# Shaping a nanobody against a Fusobacterium antitoxin domain

A glutamate stands out among the valine and leucines of a largely helical surface, and the starting nanobody meets it with an arginine. The surface belongs to the target, an antitoxin epsilon/PezA domain-containing protein from Fusobacterium.

Target sequence: MDSLYEVSQINEVNREGAAQILAKYRRYKENNNLKDGDNLVLDELENELVILYNSAFHPKTIKEAEKNENQLKLLHKIINKLTERK

Starting nanobody (VHH): EVQLVESGGGLVQAGGSLRLSCAASGSDSILLFQRWYRQAPGKQRELVASIAVLGSTEYVDSVKGRFTISRDNAENTLYLQMNSLKPEDTAVYYCWDFRLGPNPYDYWGQGTQVTVSS

Co-folded model of the target and the binder:
Amino acid sequence: MDSLYEVSQINEVNREGAAQILAKYRRYKENNNLKDGDNLVLDELENELVILYNSAFHPKTIKEAEKNENQLKLLHKIINKLTERK
Amino acid sequence: EVQLVESGGGLVQAGGSLRLSCAASGSDSILLFQRWYRQAPGKQRELVASIAVLGSTEYVDSVKGRFTISRDNAENTLYLQMNSLKPEDTAVYYCWDFRLGPNPYDYWGQGTQVTVSS
């Protein structure tokens, strides 16, 4: 049986991480004068970041929270790669 | 310099099935999105199915319930399982990738013909 406290700790870390990479992506857009609609695929990527952020409020098990953690690692790698190009 | 190669197309009777494959090669880029498009003679290319970076899928209404998009990251291959095929599914099918390499860029395969006879 998963501890509610332990799950909550993982969720908090995931939530903070997702918020940080979403903010980093939005700053990248500002710095490059990108607006919604300029690149529809990049808009889709932003939607994936928002989905991850919102999903970090829901997990009730360690397994669910670890799925979000793995998704965060993937998006973190993508956003770091995208933003390093400037 | 990513190369996408489709395979698995052919001639099939209505109600039949085909599985399309799209193998990617020559990449040290990060895959973000993948899609299947199709183009029937004299028509514009249309989206058929898509799979997002986190794995969620979407389908055009006309294929929903009959087609399944999937990928095998270990084999670097995208699939389209096509069941209950209809003559209106006849088209050249193209795979499409969006990737981060030196620049963000999309790549297209050459296409594979699917012909569904009645």

Every structure and effect described here comes from computation, and none is measured. Numbering is sequential along each chain, with no antibody scheme applied. All mutations are in the binder, and each variant is compared with the best design so far, initially the starting nanobody.

## CDR1 against the helices

Binder F33 lies against target V41, E44, L45 and E48. Hypothetically, would F33->L make binding worse or better?

Result: Worse, by prediction, so F33 stays. The variant cannot be placed on the target with confidence. Leucine is still hydrophobic, but it probably cannot cover the stretch of helix that a flat ring spans.

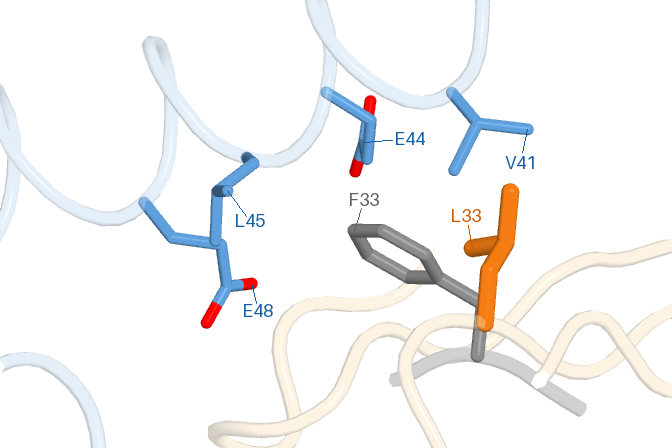
F33->L beside target V41, E44, L45 and E48, with the old side chain gray, the new one orange and target residues blue, as in all close-ups. The close-ups each come from a single predicted structure, whose polar contacts are dashed; the text goes by what most predictions agree on, which may be fewer bonds.

Binder I30 rests on target K77, I78 and K81. I30->Y: keep or toss?

Result: Toss; predicted binding worsens. No reliable arrangement of the complex emerges. Isoleucine suits a spot formed by another isoleucine and the carbon stems of lysines, where tyrosine may be too bulky.

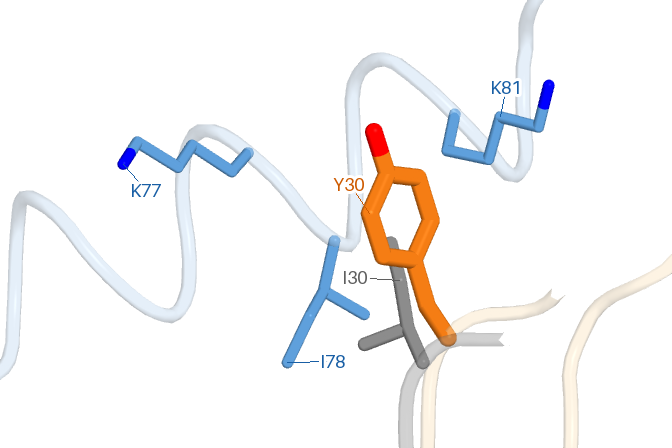
I30->Y with target K77, I78 and K81.

## CDR2 and the CDR1 flank

Binder L54 touches target E48, Q71 and L75, and its backbone hydrogen-bonds to E48. What's the verdict on L54->N?

Result: Unfavorable, with much weaker predicted binding, and the mutation is dropped. The binding geometry becomes uncertain. Asparagine resembles leucine in outline, but its polar amide is probably a poor partner for target L75.

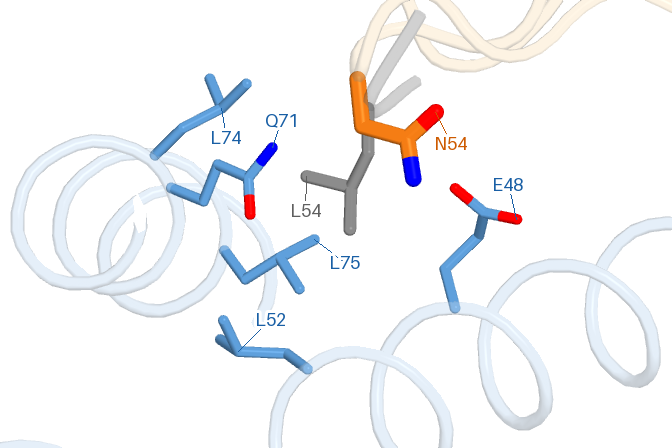
L54->N laid onto the earlier design's pose, with target E48, L52, Q71, L74 and L75.

Is L54->I, at that same contact with target E48, Q71 and L75, expected to increase affinity?

Result: No; a large decrease is expected, and L54 remains. Again there is no dependable pose, so hydrophobicity alone seems insufficient. Isoleucine branches closer to the backbone, which could spoil the fit or disturb the hydrogen bond.

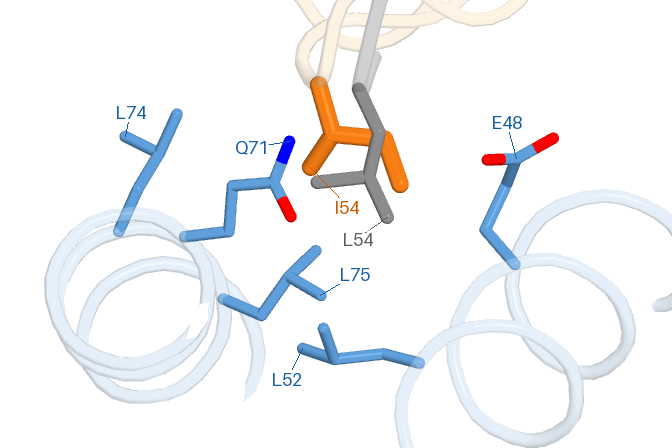
L54->I with target E48, L52, Q71, L74 and L75.

Binder L32 leans on target I78. How would L32->R change engagement with the target?

Result: It greatly weakens predicted engagement and is discarded. The nanobody's position is left unresolved. A likely reason is that arginine brings a charge, which needs water or a partner, to a nonpolar contact.

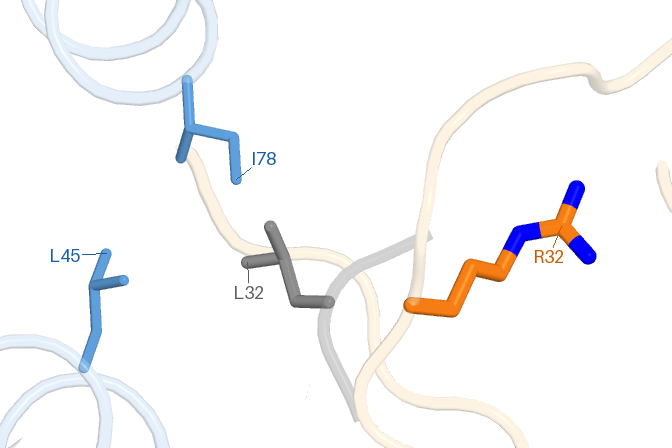
L32->R laid onto the earlier design's pose, with target L45 and I78.

## CDR3 at opposite sides of the site

Binder W96 sits against target V41. Would W96->Y make this a worse binder or a better one?

Result: Far worse in the prediction, so W96 stays. The variant has no trustworthy placement. Tryptophan's broad double ring may cover the valine, or support CDR3, in a way that tyrosine cannot.

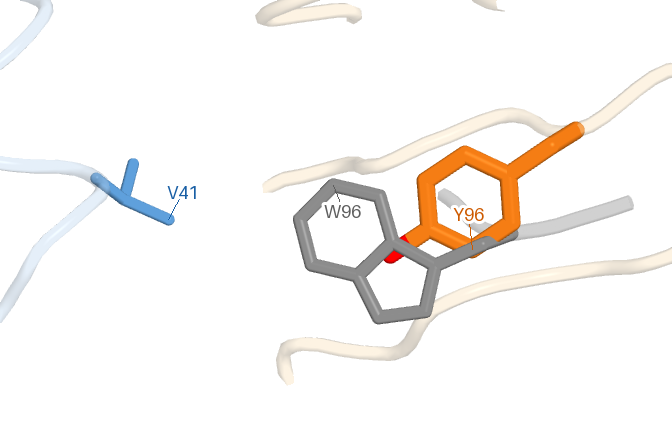
W96->Y with target V41.

Binder P102 makes a backbone hydrogen bond to target R85. Should P102->D be kept or tossed?

Result: Keep; predicted binding improves, and this becomes the best design so far. The hydrogen bond is gone, and D102 only grazes target K81 and K86. Those contacts hardly explain the gain, though a negative charge may suit this positively charged end of the target.

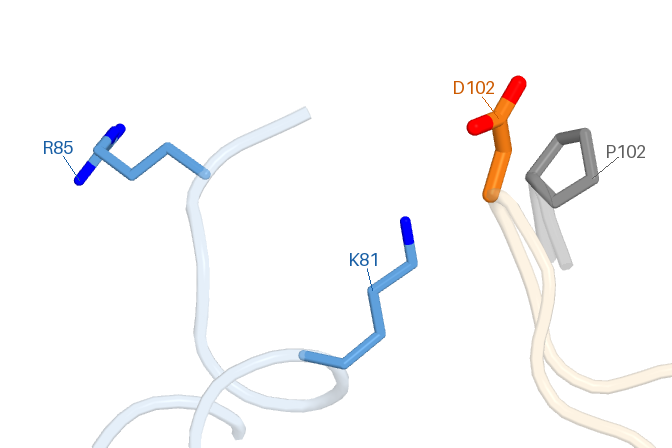
P102->D with target K81 and R85.

## CDR1 across both helices

Binder F33 still spans target V41, E44, L45 and E48. What's the verdict on F33->H?

Result: Unfavorable: predicted binding is weaker, and F33 is retained. H33 holds on to target V41 and E44 but loses L45 and E48. Binder V53 also shifts, giving up target E48 and picking up I78. A smaller, more polar ring appears to do only part of phenylalanine's job.

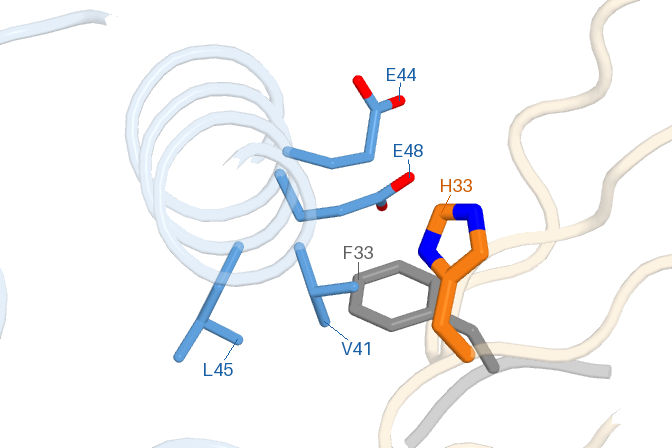
F33->H with target V41, E44, L45 and E48.

Binder I30 meets target K77, I78 and K81. Is I30->N expected to raise affinity?

Result: No; a steep drop is expected, so I30 stays. The complex cannot be modelled convincingly. The lysines might seem to invite a polar neighbor, but this result and the tyrosine's suggest that a compact nonpolar fit matters more.

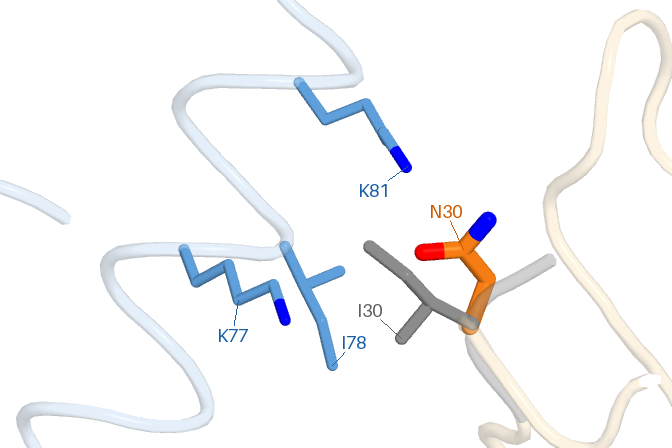
I30->N with target K77, I78 and K81.

## The CDR3 tip and the CDR1 ring

Binder G101 only brushes target K81. How would G101->K alter engagement?

Result: It strengthens predicted engagement and joins P102->D in the best design so far. K101 likewise just skims target K81, so the contacts do not account for the gain. Replacing a flexible glycine might steady the loop.

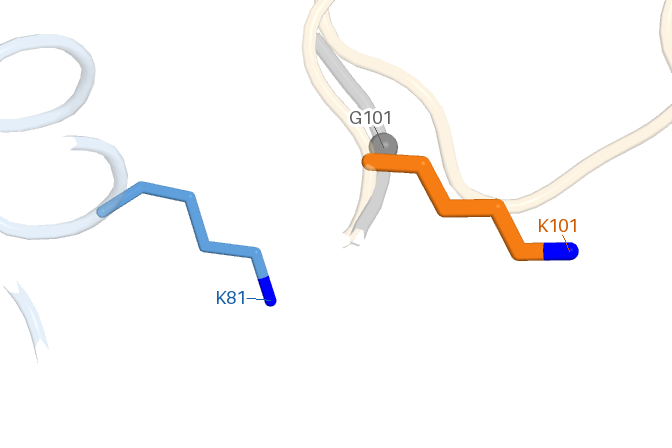
G101->K with target K81.

With D102 and K101 in the binder, F33 covers target V41, E44, L45 and E48 as before. Would F33->L now make binding worse or better?

Result: Much worse, by prediction, and it is set aside. The pose is again uncertain. The CDR3 mutations apparently do not relieve the need for a broad ring here.

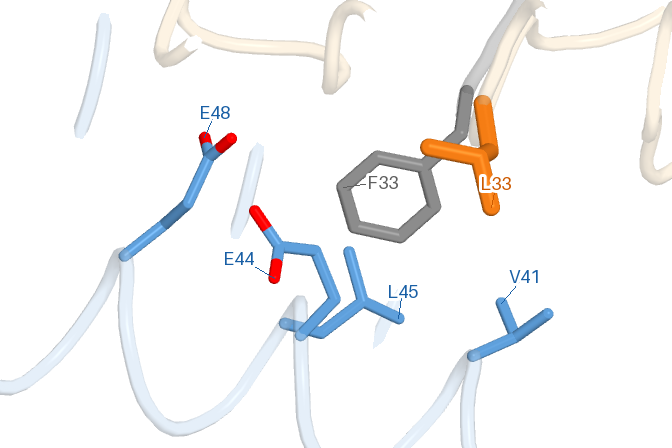
F33->L with target V41, E44, L45 and E48.

Binder L100 nestles against target I78, K81 and L82. L100->D: keep or toss?

Result: Toss; predicted binding falls sharply. No credible docking remains. Although aspartate is favored at binder position 102, here it would face isoleucine and leucine, and the nearby lysine probably cannot repay the cost of shielding a charge from water.

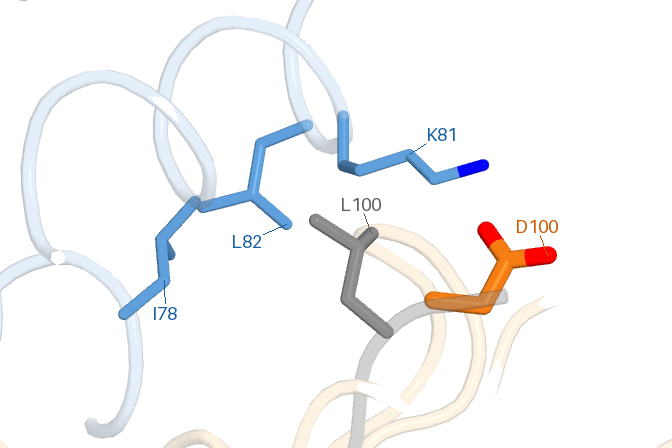
L100->D with target I78, K81 and L82.

## Side chains of CDR2 and CDR1

Binder L54 contacts target E48, Q71 and L75, with its backbone bonded to E48. What's the verdict on L54->P?

Result: Unfavorable: far weaker predicted binding, so L54 stays. The variant's orientation is unclear. Proline is short, restricts the backbone and has no amide hydrogen to donate. Together with asparagine and isoleucine, it suggests that this spot depends on leucine's particular shape.

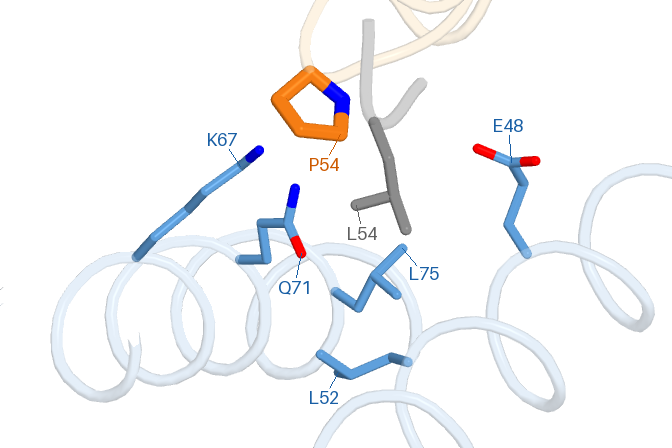
L54->P laid onto the earlier design's pose, with target E48, L52, K67, Q71 and L75.

Binder I30 reaches target K77, I78 and K81. Is I30->V expected to increase affinity?

Result: No; a decrease is expected, and I30 is retained. V30 still touches target I78 and K81 but not K77, and binder L100 loses its contact with target I78. Valine has similar chemistry with one carbon fewer, which seems to loosen the shared packing around I78.

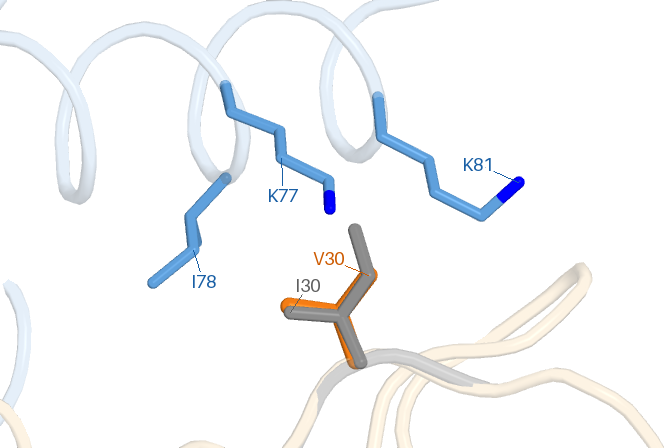
I30->V with target K77, I78 and K81.

Binder F33 bridges target V41, E44, L45 and E48. How would F33->K change engagement?

Result: It weakens predicted engagement severely and is not carried forward. The nanobody has no well-defined placement. Lysine could in principle pair with the glutamates, but all the substitutions here point to a need for a wide nonpolar face over target V41 and L45.

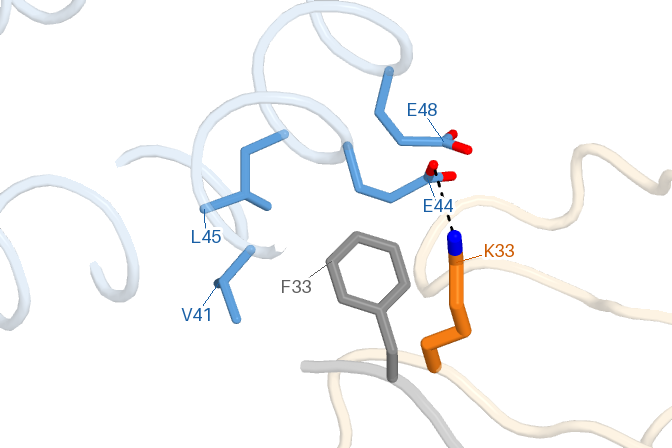
F33->K with target V41, E44, L45 and E48.

## Around target V41 and E44

Binder F98 presses on target V41. Hypothetically, would F98->A make binding worse or better?

Result: Better, by prediction, making this the best design so far. A98 still touches target V41, while binder P104 leaves target L82 and settles against V41 and L42. Removing the ring plausibly makes room for CDR3 to lie differently on the helix.

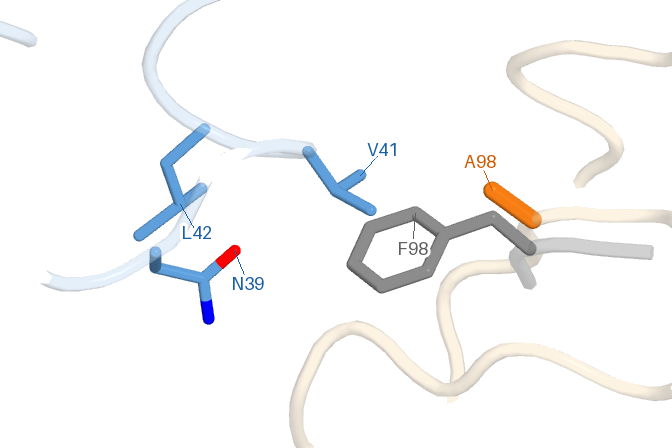
F98->A with target N39, V41 and L42.

Binder R35 forms a salt bridge with target E44. Should R35->H be kept or tossed?

Result: Toss; predicted binding is much worse. The complex is no longer modelled with confidence. Histidine is shorter and mostly uncharged at neutral pH, so it probably cannot sustain the salt bridge.

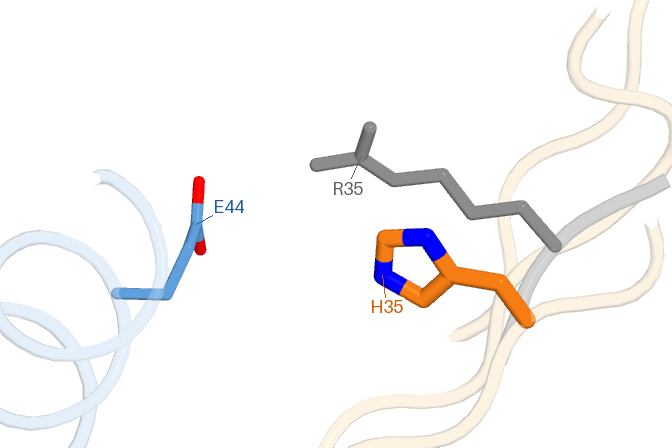
R35->H with target E44.

## The whole interface

The best design overall carries F98->A, G101->K and P102->D, all in CDR3. It is predicted to bind far better than the starting nanobody, with a confidently modelled interface.

Final sequence: EVQLVESGGGLVQAGGSLRLSCAASGSDSILLFQRWYRQAPGKQRELVASIAVLGSTEYVDSVKGRFTISRDNAENTLYLQMNSLKPEDTAVYYCWDARLKDNPYDYWGQGTQVTVSS

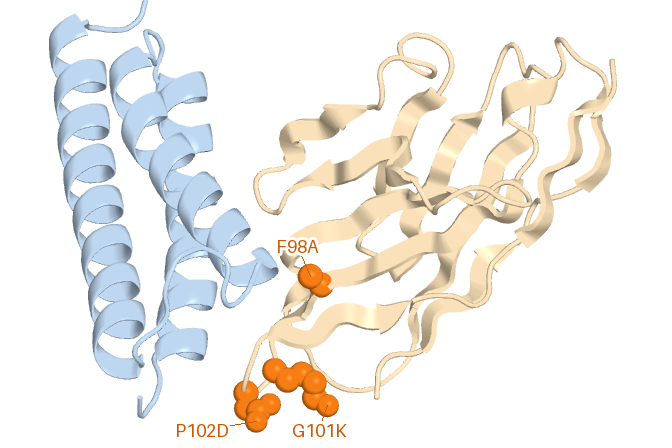
The whole final complex, with the target pale blue, the binder pale orange and side chains that differ from the start as orange spheres.

## What this target wants

The predictions favor closely fitted nonpolar side chains on the target's helices. Binder F33 supplies a broad ring over target V41 and L45, and W96 also covers V41. Binder I30, L32 and L100 gather around target I78, while V53 and L54 meet target L75. Polar contacts complete the fit: binder R35 offers a long, positive side chain to target E44, and the backbones of binder V53 and L54 hydrogen-bond to target E48.

The modelled gains come from CDR3. A small residue is favored at binder position 98, with P104 lying against target V41 and L42. Lysine at binder position 101 and aspartate at 102 are favored too, though their light contacts leave the reasons open.

The predictions argue against putting charged or polar groups into the nonpolar contacts, even beside a lysine or glutamate, and against giving up the salt bridge. They also discourage seemingly mild swaps at binder I30, F33, L54 and W96, where size and shape appear to matter along with hydrophobicity.